Minibinder variants against a ChrB C-terminal domain-containing protein

The target was a ChrB C-terminal domain-containing protein from the Terrabacteria group.

Target sequence: MKWVTWENIGVDRMACCWLIKKFIDKEAEFIFIPEGIQEIPDGTKGFDIPGAEFSHRKGQCSFYSLLNHYNFDDSILNRIAQIVDEADTVQEVFLEPVAPGLDYICDGISLISKDDYEALERGFIIYDALYAMIKDSSQ

Starting binder sequence: SMTAAELEEFHLSLTANNFSAEELRRRLRILEDAAEETDDGDDEAHSFIYYSKRKINKELAAIARRAQ

Backbone model:
């Protein structure tokens, strides 16, 4: 399936792409379009764009929207959703201490990457590692 | 209160302009007020408020890093 979001990906869209490719659609192909464009091509699924199927709603980020739609009941994914939500917003208090570090590193990945496809490839390693650490601590 | 269409135009202005930190903070306050005044069921309006605030906060953080 083709999945569409805005270009210049950060902590939030890297997480959404990782969730899609690893847990939802192993055949996912990602297309990155200029920020501000809301027209979603026919035969594609939009995420993290205003008005898209899997967009931020009041009180719910795009990552949570994906978890809820696909009926994930996974404590590791729920904790990652909290981390990403805190990383993607300005927080006075972080319940998840890794969130600001994750946001910083994802910004750095974007800086060293030639495009969003390269940034995403690197972001997949980060989220695989985060999942593994949370899983290890829960055993 | 701002409509979803007005909030969309507000968001597009953030991509079209290179605002100073002061101008960005003023715009952030406008969005915070809009969030309080917008009906909770207006998903489109709240979506634009969220994405606009995200863009402003990322730019403010970048400005702060460059100033150090």
């Amino acid at each position: 399936m083709k999945w569409v979001t805005w270009e210049n990906i950060g902590v939030d869209r890297m997480a959404c792409c990782w969730l899609i490719k690893k847990f939802i659609d192993k055949e996912a192909e990602f297309i990155f379009i200029p920020e501000g464009i809301q027209e979603i091509p026919d035969g594609t699924k939009g995420f993290d764009i205003p008005g898209a199927e899997f967009s931020h709603r009041k009180g719910q980020c795009s990552f949570y929207s994906l978890l809820n739609h696909y009926n994930f009941d996974d404590s590791i994914l729920n904790r990652i959703a909290q981390i990403v939500d805190e990383a993607d917003t300005v927080q006075e208090v972080f319940l998840e201490p890794v969130a600001p570090g994750l946001d910083y590193i994802c910004d750095g990945i974007s800086l060293i990457s030639k495009d969003d496809y390269e940034a995403l490839e690197r972001g997949f390693i980060i989220y695989d590692a985060l999942y593994a650490m949370i899983k290890d601590s829960s055993q | 209160s701002m409509t979803a269409a007005e909030l969309e135009e507000f968001h597009l202005s953030l991509t079209a302009n290179n605002f100073s930190a002061e101008e960005l903070r003023r715009r952030l306050r406008i969005l915070e007020d809009a969030a309080e005044e917008t009906d909770d069921g207006d998903d489109e309006a709240h979506s634009f408020i969220y994405y606009s605030k995200r863009k402003i906060n990322k730019e403010l953080a970048a400005i702060a890093r460059r100033a150090q």

All structures and all gains or losses in binding described here were computational predictions, and none was checked by experiment.

The first design made the replacements R54P/K55V in the binder's third helix. In the starting binder, which served as the parent, R54 formed salt bridges with target D48 and D88 while lying near the like-charged target R13, and K55 rested against target E35 in a salt bridge. The design scored far below the parent and was dropped. It could not be placed reliably on the target. Proline lacks the backbone NH that a helix needs, so a disrupted helix was a plausible cause, although the two replacements were not tested separately.

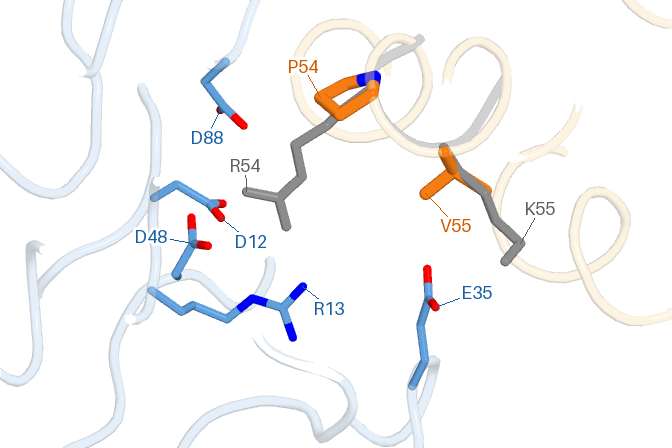
R54P/K55V laid onto the parent's pose near target D12, R13, E35, D48 and D88, with old side chains gray, new ones orange and target residues blue. These views use one predicted model apiece and draw its polar contacts as dashes; a bond that most other predictions lack is treated as absent in the text.

R54N, on its own, exchanged the arginine that paired with target D48 and D88 for a shorter, neutral amide. This design scored about level with the parent, which stayed in place. N54 hydrogen-bonded to the side chain and backbone of target D88. Elsewhere, binder D43 and E44 picked up target R57 and Q38, while binder E8 and T15 let go of target Q38 and E35. The new contacts may have offset the lost salt bridges.

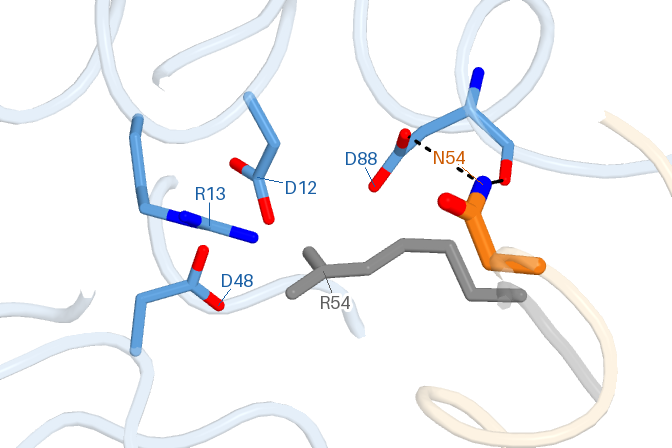
R54N with target D12, R13, D48 and D88.

Binder D40, in the loop before the third helix, lay against target K58 and formed a salt bridge with it. Replacing it with a large aromatic residue, D40W, made no clear difference in silico, and the parent was retained. W40 still leaned on target K58 and hydrogen-bonded to it through the backbone. Binder D43 took over the salt bridge, which probably compensated, though binder S47 lost its hydrogen bond to the backbone of target H56.

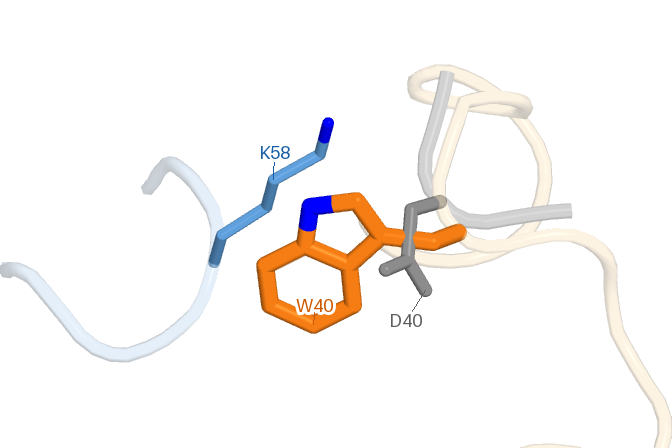
D40W beside target K58.

H46Y changed a third-helix residue that also touched target K58. The design neither outperformed nor underperformed the parent in silico and was not kept. Y46 lay against the same lysine, suggesting that either ring could cover its long side chain. The hydrogen bond to target Q38 passed from binder E8 to E44, and binder T15 came away from target E35.

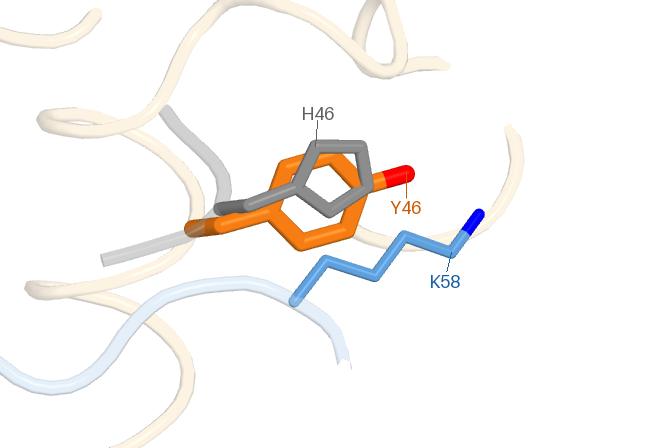
H46Y beside target K58.

D40R reversed the charge of the loop aspartate that paired with target K58. It scored much like the parent and was set aside. R40 found no lasting partner, as might be expected of an arginine facing a lysine. Binder H46 also lost its contact with that lysine, and binder S47 its hydrogen bond to target H56. The salt bridge from position 40 therefore seemed to add little to predicted binding.

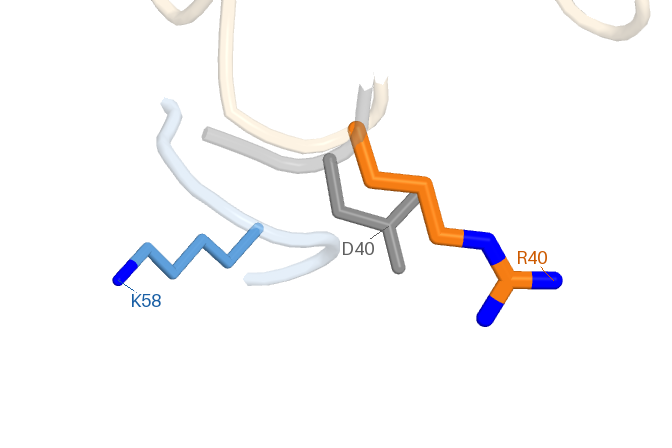
D40R with target K58.

With H46Q, the histidine ring lying against target K58 became a flexible amide. The computed result was essentially unchanged, and the parent stayed. Q46 only grazed the lysine, which suggested that close packing at this spot was dispensable.

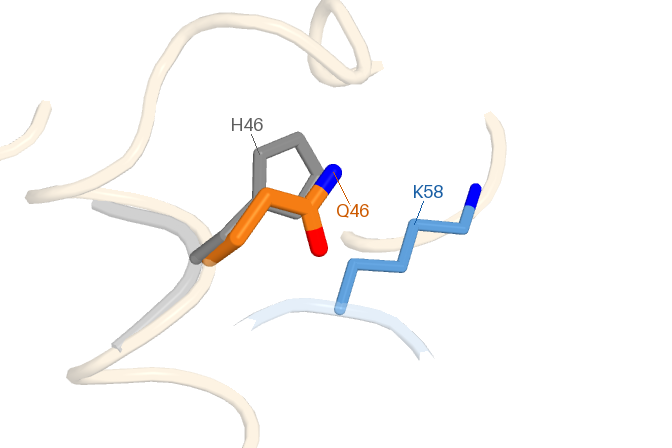
H46Q with target K58.

Y50H altered a third-helix tyrosine that sat against target H56 and hydrogen-bonded to target D88. The design outperformed the parent in silico and became the new parent. H50 kept those interactions and also packed against D88, so the smaller polar ring may have fitted more closely between these target residues. Binder D43 now met target R57, and binder E44 reached target Q38 and P50, while contacts from binder E8, T15 and Y51 to target Q38, E35 and I49, respectively, disappeared. Several of these shifts had occurred in earlier designs without benefit, making them an unlikely explanation on their own.

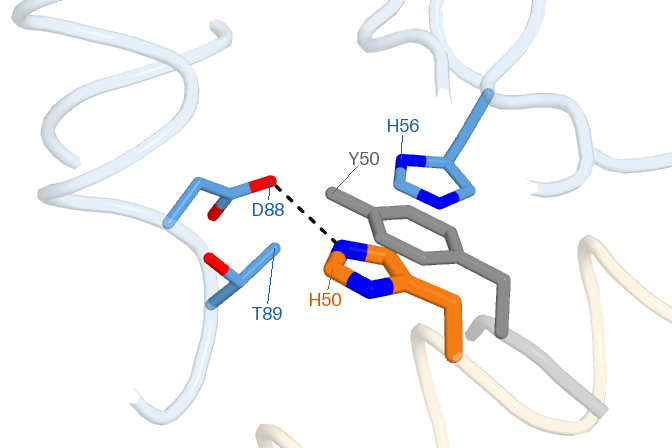
Y50H among target H56, D88 and T89.

R54N was then made in the parent carrying H50. Here R54 lay against target D88, formed salt bridges with target D88 and D103, and hydrogen-bonded to the backbone of target A87. The design scored on a par with the parent, so arginine remained. As before, N54 hydrogen-bonded to the backbone and side chain of target D88. A neutral donor apparently served this acidic site about as well as a charged one.

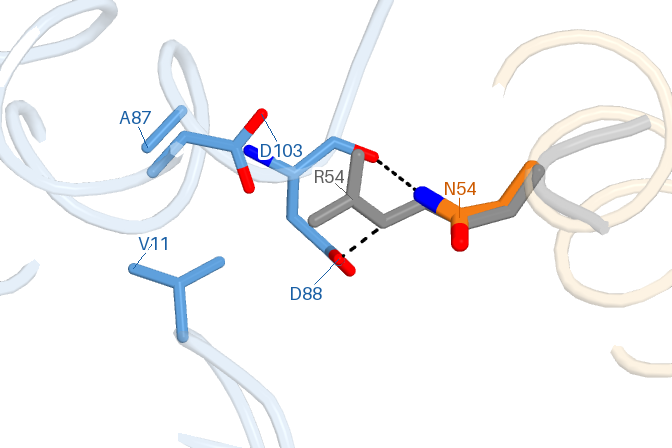
R54N with target V11, A87, D88 and D103.

K55L removed the charge from the third-helix lysine that packed against target E35 and formed a salt bridge with it. Predicted binding held steady, and the replacement was not carried forward. L55 still touched E35, although binder L12 lost contact with target G36. Nonpolar contact seemed sufficient here, perhaps because a salt bridge gains little when water competes for both charges.

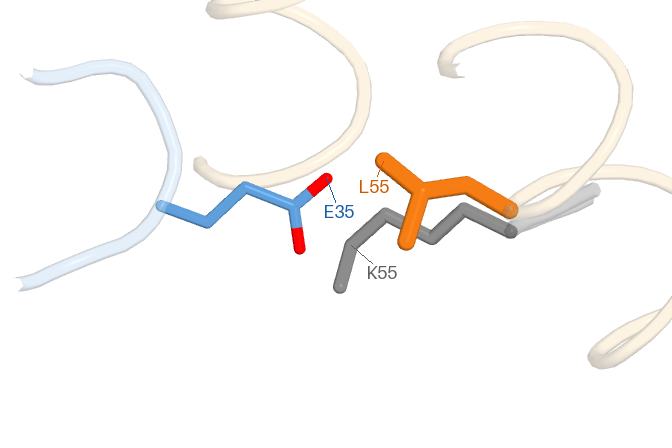
K55L beside target E35.

F48W enlarged the aromatic side chain in the third helix that rested on target Q38 and P50. This design scored above the parent and took its place. W48 held on to those residues and extended to target W6 and G36, which in turn lost their contacts with H11 and L12 of the binder's first helix. The broad indole ring probably covered this patch better than phenylalanine, since proline, tryptophan and the exposed backbone of glycine all offer good surfaces for an aromatic face.

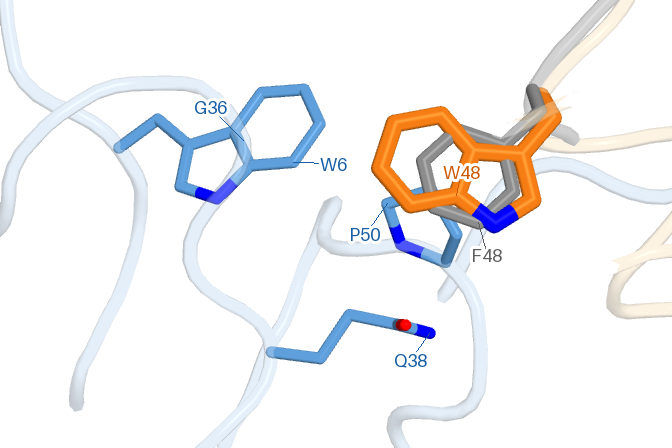
F48W among target W6, G36, Q38 and P50.

D43E/K58L changed two widely spaced positions in the third helix. Binder D43 lay against target R57 in a salt bridge, and the binder's own K58 paired with target D103 and D107. The design underperformed the parent in silico by a wide margin and was discarded. E43 preserved the salt bridge to R57, but L58 scarcely reached D107, and binder R54 lost its hydrogen bond to the backbone of target A87. Removing a positive charge from beside the target's aspartates was the likelier cause, though a contribution from D43E could not be excluded.

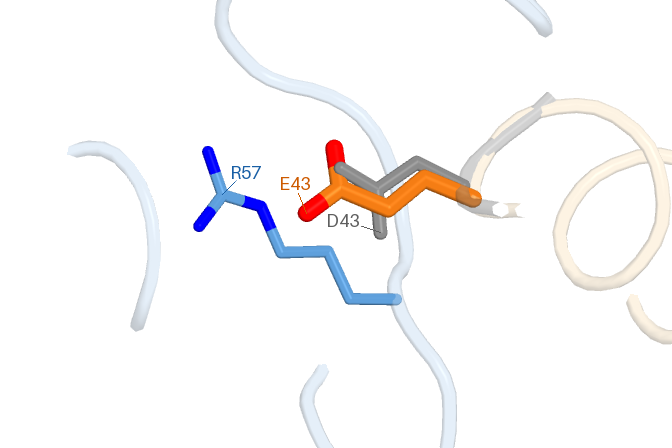
D43E beside target R57.

N57H put a ring in place of the third-helix asparagine that touched target V90. The design and the parent scored alike, and asparagine was retained. H57 sat against the same valine and found no further partner, which probably explained why the extra size brought nothing.

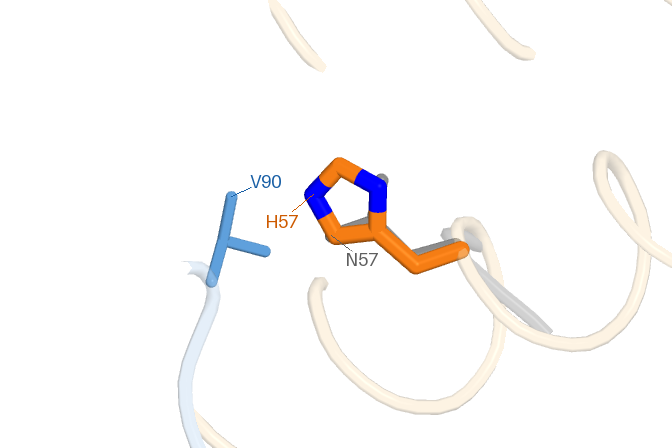
N57H beside target V90.

D43W replaced the binder aspartate that packed and paired with target R57 by a bulky, uncharged side chain. It scored below the parent and was not adopted. W43 spread over target G51, A52 and R57, and binder H50 gained a hydrogen bond to target H56, but the salt bridge was gone. The added surface apparently did not make up for losing a negative charge next to the arginine, or the bulk itself was awkward there.

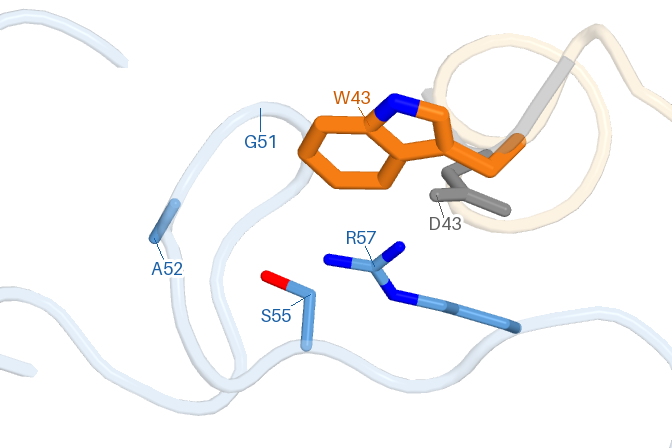
D43W with target G51, A52, S55 and R57.

W48I/H50Q exchanged two rings in the third helix for a branched aliphatic side chain and an amide. In the parent, W48 covered target W6, G36, Q38 and P50, while H50 lay against target H56 and D88 and hydrogen-bonded to the latter. The design scored far below the parent, which kept both rings. No dependable bound arrangement emerged, so new contacts could not be assigned. Losing flat packing surfaces in the middle of the interface was a reasonable explanation, but the share of each replacement was unknown.

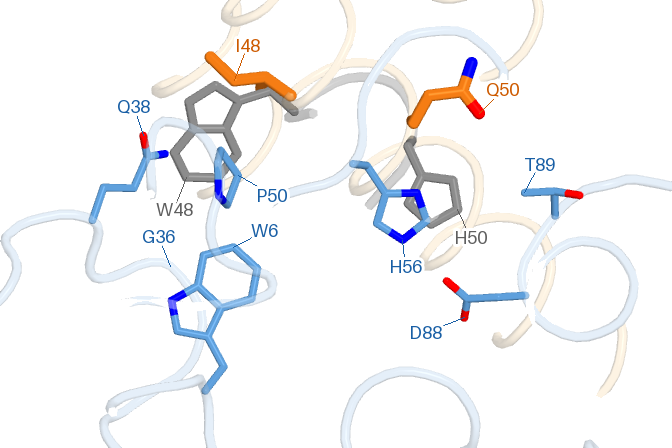
W48I/H50Q with target W6, G36, Q38, P50, H56, D88 and T89.

Y51S shortened a third-helix tyrosine that packed against target W6, D48 and P50 and hydrogen-bonded to the side chain and backbone of that aspartate. In silico the design outperformed the parent, and S51 was carried forward. The serine touched only target W6, and binder S47 lost its hydrogen bond to the backbone of target H56. These losses did not explain the gain. A small residue may have relieved crowding near binder W48, or avoided the cost of shielding target D48 from water, but both ideas were conjecture.

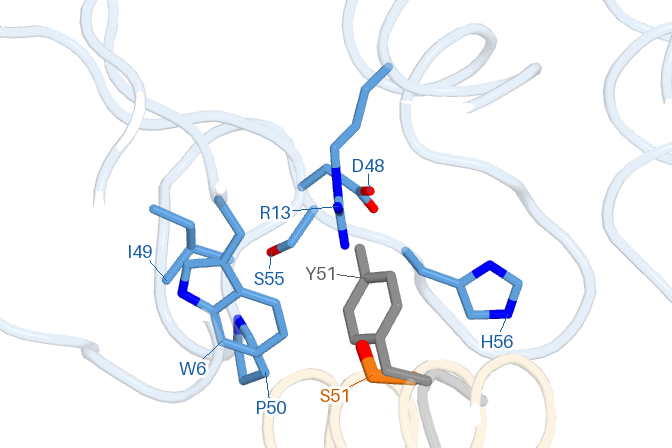
Y51S among target W6, R13, D48, I49, P50, S55 and H56.

E8R/T15L changed the binder's first helix, where E8 only brushed target G36 and Q38 and T15 had no consistent partner. The pair scored above the parent, and this design became the parent in turn. R8 remained just as marginal as the glutamate, whereas L15 packed against target E35 and binder S47 settled onto target H56. Leucine's longer reach toward the nonpolar part of E35 may have helped, as may a more positive helix near an acidic residue. Neither replacement was tested alone, so the gain belonged to the pair.

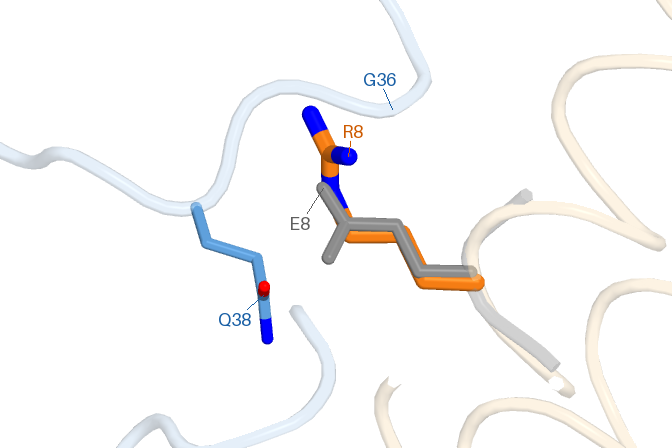
E8R near target G36 and Q38.

A35G removed a methyl group from the binder's second helix, at a position that made only glancing contact with target K58. The design scored about the same as the parent and was not kept. G35 was equally peripheral. Glycine tends to destabilize helices, but any such cost did not show in this comparison.

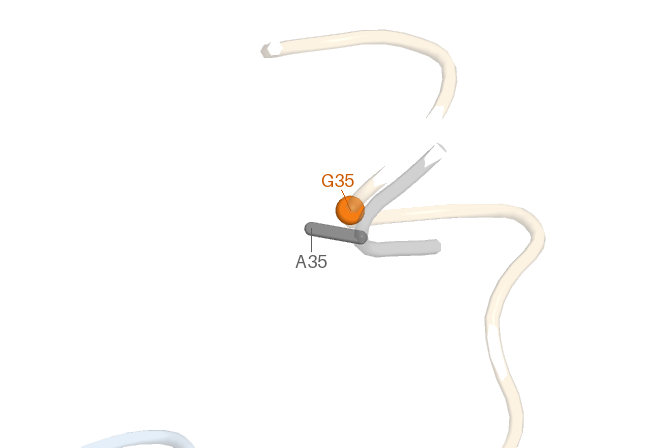
A35G, with no target residue close enough to be drawn.

S47A/K53M combined two replacements in the third helix. S47 lay against target P50 and H56, and K53 made no persistent contact with the target. There was no appreciable change in silico, and the parent stood. A47 packed against the same residues, while M53 also stayed clear of the interface. This was consistent with position 47 contributing through its small size more than its hydroxyl group.

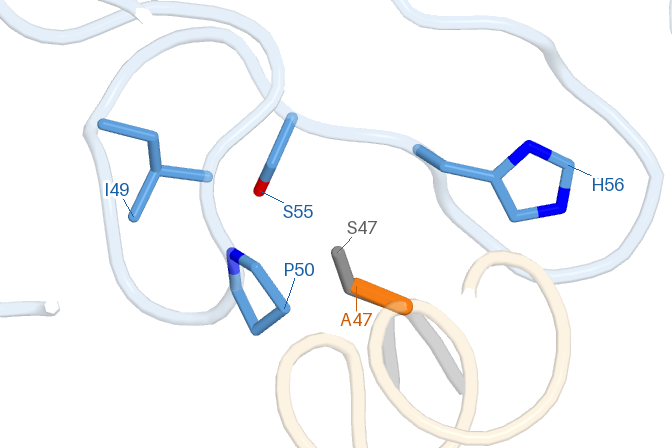
S47A with target I49, P50, S55 and H56.

D40E/H46W enlarged two binder residues that lay against target K58, of which D40 also formed a salt bridge with it. The design scored level with the parent and was not taken up. E40 maintained the packing and the salt bridge, and W46 rested on the lysine as histidine had. The larger side chains seemed simply to reproduce the existing interactions.

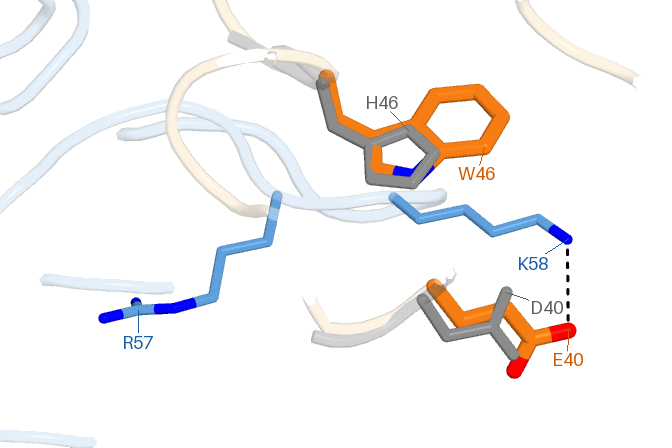
D40E/H46W near target R57 and K58.

The best design overall carried E8R/T15L/F48W/Y50H/Y51S. It scored far above the starting binder, and its interface was predicted with confidence.

Best binder sequence: SMTAAELREFHLSLLANNFSAEELRRRLRILEDAAEETDDGDDEAHSWIHSSKRKINKELAAIARRAQ

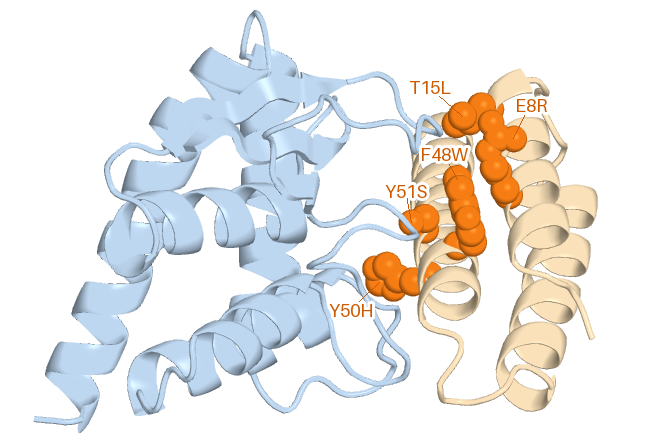
The whole final complex, with the target pale blue, the binder pale orange and the side chains that differ from the start shown as orange spheres.

Taken together, the predictions favored a binder that met this target mainly through its third helix. At the center they preferred a broad aromatic side chain, tryptophan, at position 48 over target W6, G36, Q38 and P50, and a compact hydrogen-bonding ring, histidine, at position 50 against target H56 and D88. With those in place, serine was preferred to tyrosine at position 51, and either serine or alanine suited position 47. In the first helix, R8 and L15 were favored as a pair, with the leucine against target E35.

Around that center, the favored designs had an acidic residue at binder position 43 facing target R57, a hydrogen-bond donor at 54 facing target D88, and a lysine at 58 facing target D103 and D107. Binder positions 35, 40, 46, 53 and 57 tolerated the replacements tried, as did 55 when changed to leucine, but offered no predicted gain. The predictions argued against tryptophan at 43 and, on the evidence of paired replacements only, against proline within the third helix, loss of the positive charge at 58, and removal of the rings at 48 and 50 together.